Reshaping a nanobody against S-adenosylmethionine decarboxylase

The target is S-adenosylmethionine decarboxylase from Flavobacteriaceae, possibly a single domain of it: MPDKIISKTIEAKIYSFNIWIEETEAVNLKTIFEGLLKKSAFNILKFSDYHFPIKGYTCFWLLAESHLAIHTFPDDKKSYVELSSCNKEKLDVFVNTLKNIEF

The starting binder is a 122-residue nanobody: QVQLQESGGGLVQAGGSLRLSCAAAGRTSSKPFFGWFRQAPGKEREFVGTMNIKLGEPYYADSVKGRFIISRDNAKNTVYLQMNSLKPEDTAVYYCAAYSLLSSSGSSSRYWGQGTQVTVSS

A model of the two together, with the target as the first chain:
């Protein structure tokens, strides 16, 4: 049994959106998804990326509200997109904007 | 389905200009992005730029930013790539693609044109 049964949990809420997509080209991904962040009024604090020596690309936007990350898997012709945010409204705008540009 | 046909390729001297066209037919409203990619001999296909045709928003690779301009003529259902200040490094087969980011792998509906050759002589 655990030695510590209970204490007050600090309520922090993180909302997330995750999707697999078919684009793996790094410049296309950075360009479009940074555009979506700006349209959703996320406050971008820093951008970092890395091209792995064998293959694959990872990029990350540090946001005031949390982060957006993209991981490419070129052999599988797909990429994983992960957005977290403590601001549900901005996340919802991001998801709706992505849907609107796709329909 | 979407059918794409590129045109406007050719031979041009460095510093010159060339305008490519991508004429689209079929259900073009089903794809939000019309983009340009290029492939030089012995190299992988690389992104040049794309346009979200619903919003009219163009996006460019850093290597072409400020030199290339993507535009659209809605009446002709055609997307253009205006290439200025051309360099020998721009020599490639240029492809137009109609696509979406949300398409599933394995059943992709990304559509490609046949390509048009651009050759930039020094």

The site spans a target strand and loop (I19 to E25), a helical stretch (V27 to K39) and the chain's end (L98 to F103). It mixes hydrophobic side chains with charged ones, and all three of the nanobody's CDR loops touch it, along with some framework.

All structures here are computer models, and effects on binding are predicted from them rather than measured. Numbering runs sequentially along each chain, with no antibody scheme. Residues below belong to the binder unless labelled as the target's.

1. P32→Y with L101→K seems to diminish predicted affinity sharply. Originally, P32 in CDR1 rests against target E102, while L101 in CDR3 lies among target E23, I32 and E102. The variant yields no reliable pose, so added bulk at 32 and a partly buried charge at 101 are only suspects.

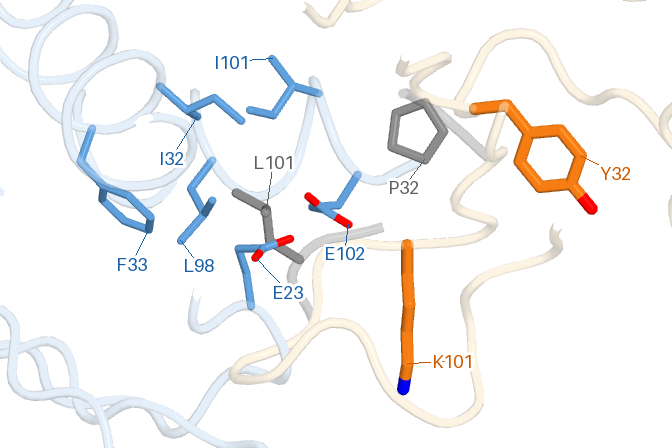
L101→K and P32→Y overlaid on the earlier pose, with old side chains gray, new ones orange, and target residues including E23, I32 and E102 blue. Throughout, dashed lines are the polar contacts of just the one model drawn; the description keeps to bonds found in a majority of the models.

2. Introduced alone into the starting design, P32→L loosens predicted binding. Proline touches target E102, but the leucine variant cannot be placed with confidence. There may be little room here for a larger side chain.

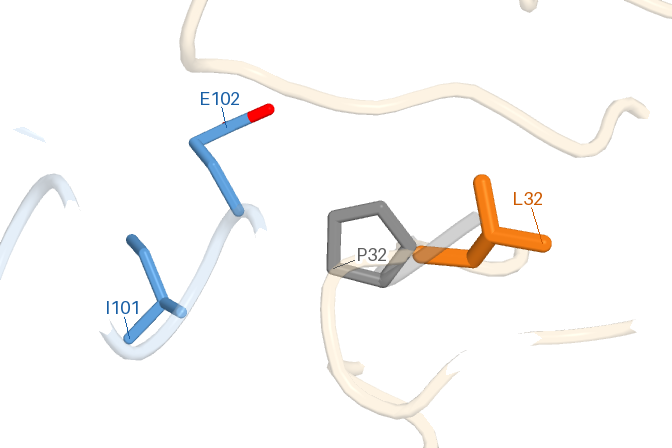
P32→L overlaid on the earlier pose, beside target I101 and E102.

3. Y59→F with S105→N appears to have little effect on modelled binding. The CDR2 ring at 59 shifts from target I32 to target T31, and position 105 makes no lasting contact either way. The tyrosine hydroxyl looks dispensable in this setting, but neither replacement is kept.

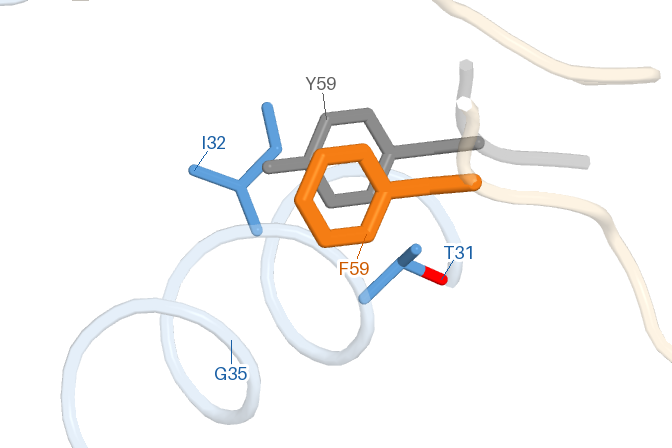
Y59→F beside target T31, I32 and G35.

4. A quick look at N52→K with E57→G: the pair seems to hurt predicted binding badly. In CDR2, N52 lies against target I101 and E57 forms a salt bridge with target K39. No dependable pose emerges afterward. Glycine cannot make that bridge, and lysine brings charge to a hydrophobic contact, so either could be responsible.

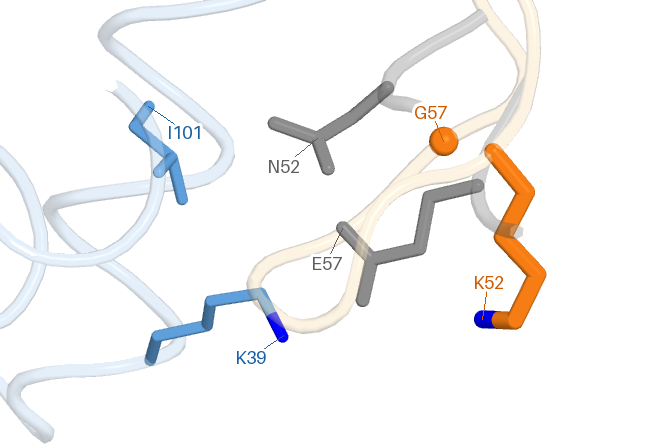
N52→K and E57→G overlaid on the earlier pose, near target K39 and I101.

5. The binder with Y99→F is expected to bind less avidly than the working design, which is still the original. Y99 in CDR3 hydrogen-bonds to target N28. The variant's pose is uncertain, but since phenylalanine lacks only the hydroxyl, that bond probably matters.

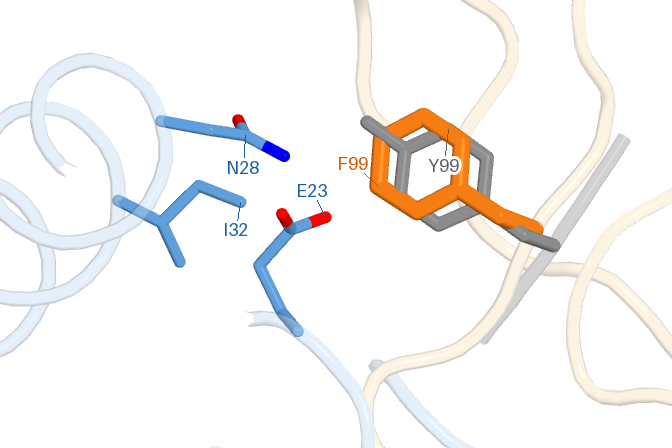
Y99→F with target E23, N28 and I32.

6. Computed binding after E57→W, S100→Y, S103→Y and G106→N is far weaker. Beforehand, E57 pairs with target K39, S100 hydrogen-bonds to target E102, S103 touches target E22, and G106 has no steady partner. Three new aromatic rings may crowd these polar contacts, though no trustworthy pose is available to confirm it.

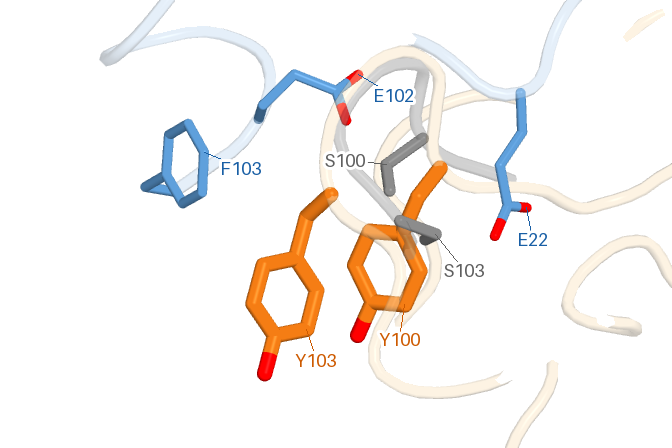
S103→Y and S100→Y with target E22, E102 and F103.

7. P32→A with L102→I seems to enhance predicted affinity greatly. Alanine keeps the contact with target E102. Isoleucine, in CDR3, still meets target I19 and E102 but trades target I21 for target F103. Elsewhere, hydrogen bonds appear to target E22, E25 and N100, while K54, L55 and L101 lose some packing. A smaller residue at 32 and different branching at 102 may let the loops settle better, though neither can be credited separately. This becomes the working design.

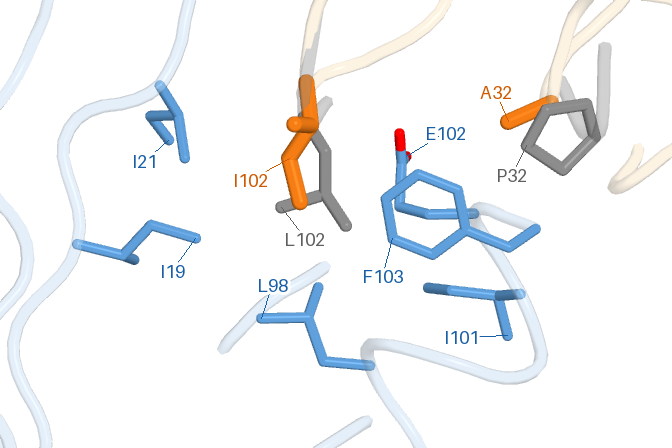
L102→I and P32→A among target I19, I21, E102 and F103.

8. Engineered into the working design, L55→P, Y59→F, Y99→V and L101→F loosen predicted binding severely. The nanobody adopts a different pose. L101 has a backbone hydrogen bond with target E22 and packs against target E23, F33 and E102, whereas F101 meets target I19, L98 and K99. F59 lies along the helix without tyrosine's hydrogen bond to target K39, and P55 and V99 have no stable contacts. Disturbing both 99 and 101 plausibly unseats CDR3.

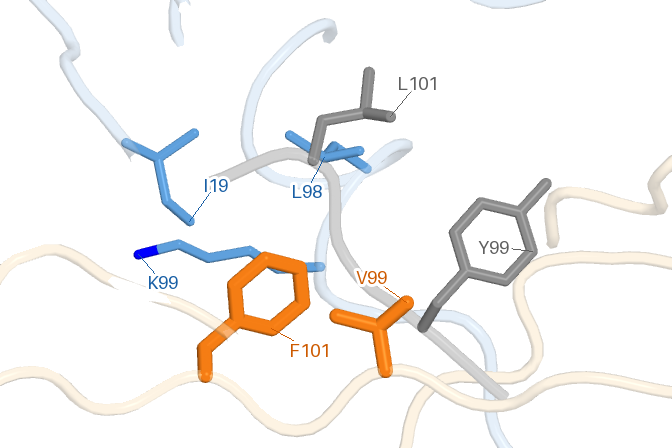
L101→F and Y99→V near target I19, L98 and K99, with the old binder overlaid on the new pose.

9. Together, Y59→H, Y99→L, S103→G and S109→A appear to impair modelled binding heavily. The outgoing residues all make hydrogen bonds: Y59 to target K39, Y99 to target N28, and both serines to target E22. The variant finds no convincing pose, perhaps because so many hydroxyls vanish at once.

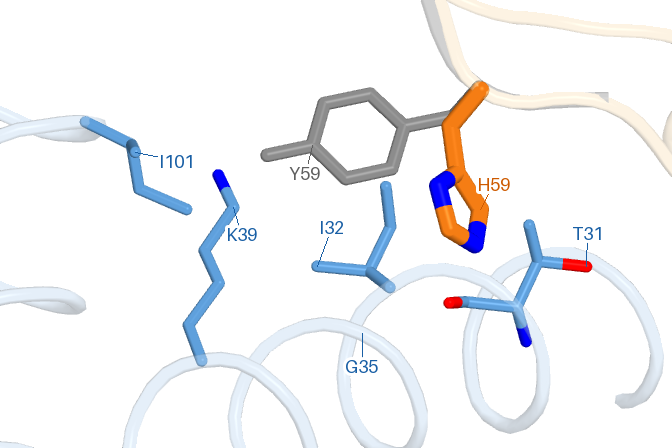
Y59→H overlaid on the earlier pose, near target T31, I32 and K39.

10. A quick look at N52→A: it seems to help predicted binding. Asparagine's hydrogen bond to the backbone of target I101 goes, but alanine still packs against that residue, now joined by A32 and L55. A small nonpolar side chain apparently lets its neighbours close around the isoleucine, outweighing the lost bond. The working design takes on A52.

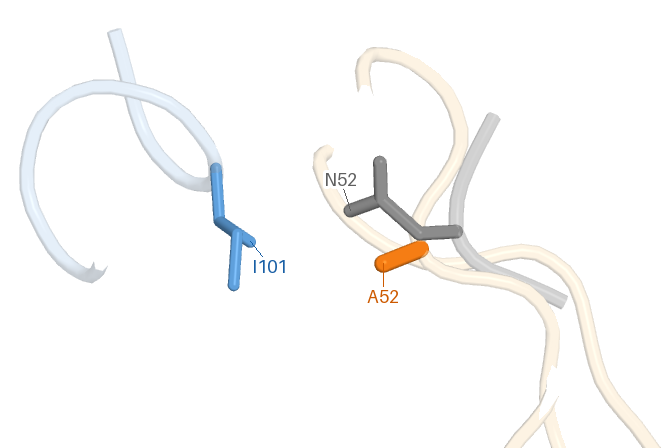
N52→A beside target I101.

11. With L101→M and I102→T, the binder is expected to bind far less avidly than the working design. L101 nestles against target I21, E23, F33 and E102, and I102 against target I19, E102 and F103. The new pose is unresolved. Flexible methionine and polar threonine may fit this largely hydrophobic patch less well.

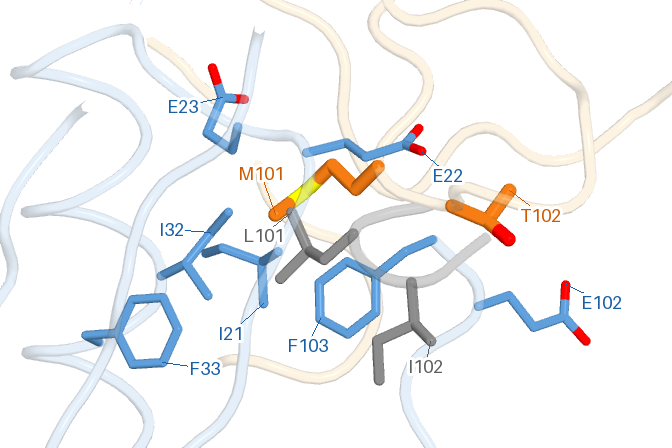
L101→M and I102→T among target I21, F33, E102 and F103.

12. Predicted binding after F33→Y and S103→R is much weaker. F33 in CDR1 touches both target I32 and I101, while tyrosine keeps only the first. Arginine turns serine's hydrogen bond with target E22 into a salt bridge, but R110 loses its bond to that residue's backbone. A hydroxyl among isoleucines or a crowded CDR3 may cost more than the new charge pair returns.

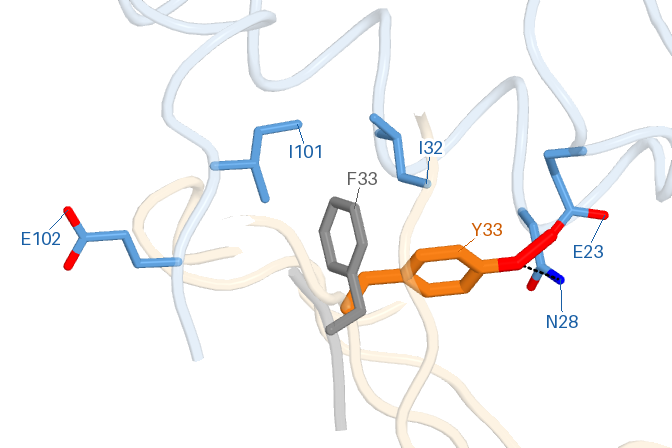
F33→Y with target residues including I32, I101 and E102.

13. L101→Y with I102→V seems to diminish computed affinity steeply. The original pair fills the patch around target I19, I21, F33 and F103, and the variant has no credible docking position. Tyrosine may be too large, valine too short, or both.

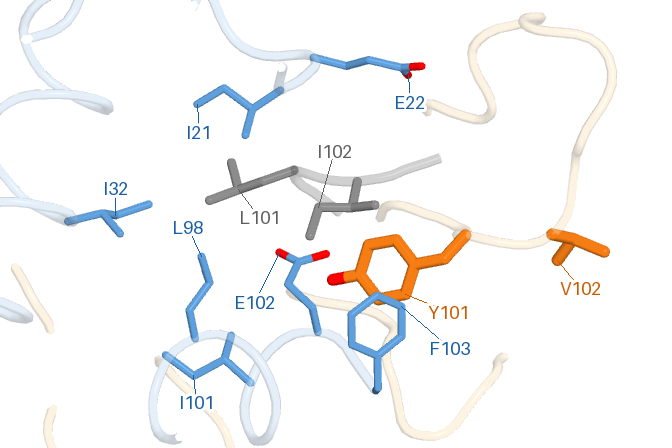
L101→Y and I102→V overlaid on the earlier pose, near target I21, E102 and F103.

14. Built into the working design, L55→I, P58→L, S104→K and S109→N tighten predicted binding. I55 keeps leucine's contact with target I101 and adds target N100. Where the serines have no steady partners, K104 lies against target F103 and N109 packs and hydrogen-bonds with target E22. Position 58 makes no lasting contact. Broader coverage of the site's edges may explain the gain, and all four replacements carry forward.

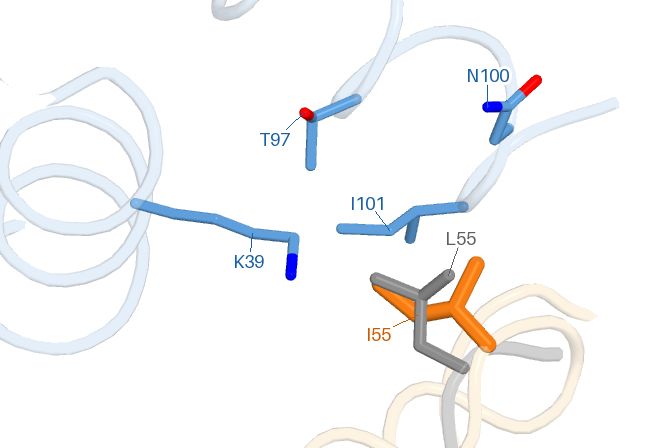
L55→I with target K39, T97, N100 and I101.

15. Reverting with N109→S appears to leave modelled binding about the same. Serine also hydrogen-bonds to target E22, and S103 picks up the packing there. Asparagine is therefore probably not essential to the previous gain, though the working design retains it.

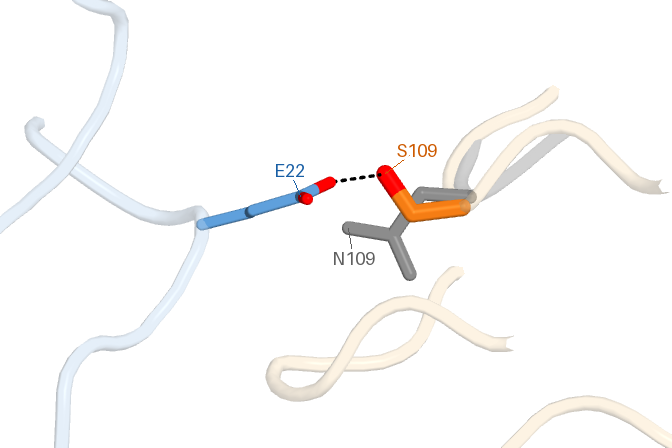
N109→S beside target E22.

16. A quick look at F33→L with S103→G: the pair seems to hurt predicted binding greatly. Leucine only grazes target I32 and I101, where phenylalanine packs, and glycine gives up the hydrogen bond to target E22. Either loss could matter, since these positions again change together.

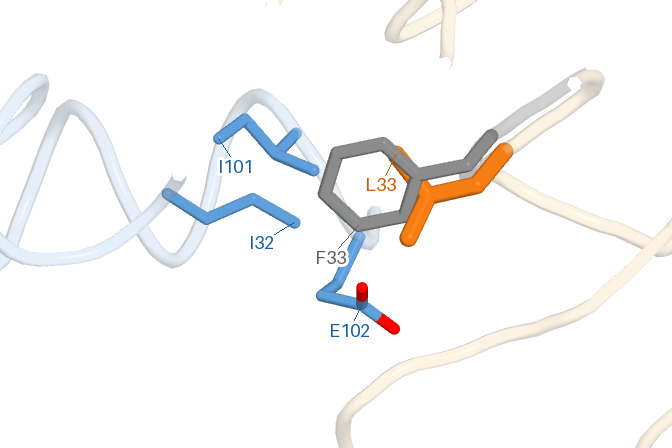
F33→L with target I32, I101 and E102.

The best overall is design 14, predicted to bind far better than the start. It carries P32→A, N52→A, L55→I, P58→L, L102→I, S104→K and S109→N: QVQLQESGGGLVQAGGSLRLSCAAAGRTSSKAFFGWFRQAPGKEREFVGTMAIKIGELYYADSVKGRFIISRDNAKNTVYLQMNSLKPEDTAVYYCAAYSLISKSGSSNRYWGQGTQVTVSS

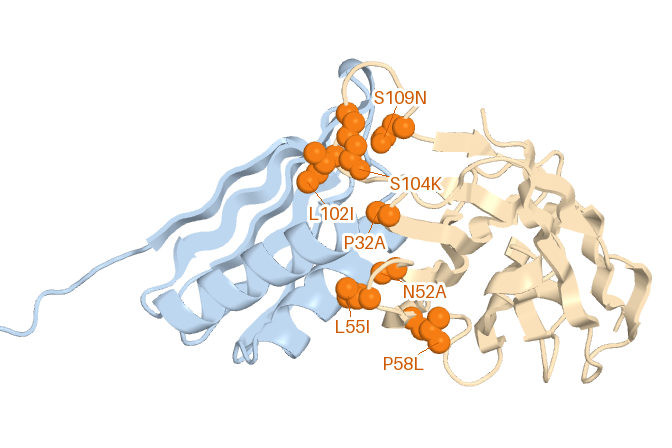
The final complex, with the target pale blue, the binder pale orange and side chains that differ from the start as orange spheres.

For this target, the predictions favor closely fitted hydrophobic contacts. L101 and I102 cover target I19, I21, F33 and F103, while their backbones hold target E22 and E102. The binder's F33 spans target I32 and I101, and small side chains suit the neighbouring positions, with alanine directly supported at 52 and plausible at 32.

Around that core, the predictions favor keeping polar partners: the Y99 hydroxyl for target N28, acidic E57 for target K39, basic R110 for target E23, and compact hydrogen-bonding residues at 103 and 109 for target E22. They disfavor bulk at 32 and loss of the hydroxyl at 99. On the less direct evidence of combined replacements, they also argue against charged or aromatic residues at 101, smaller or polar ones at 102, lysine at 52, and giving up phenylalanine at 33.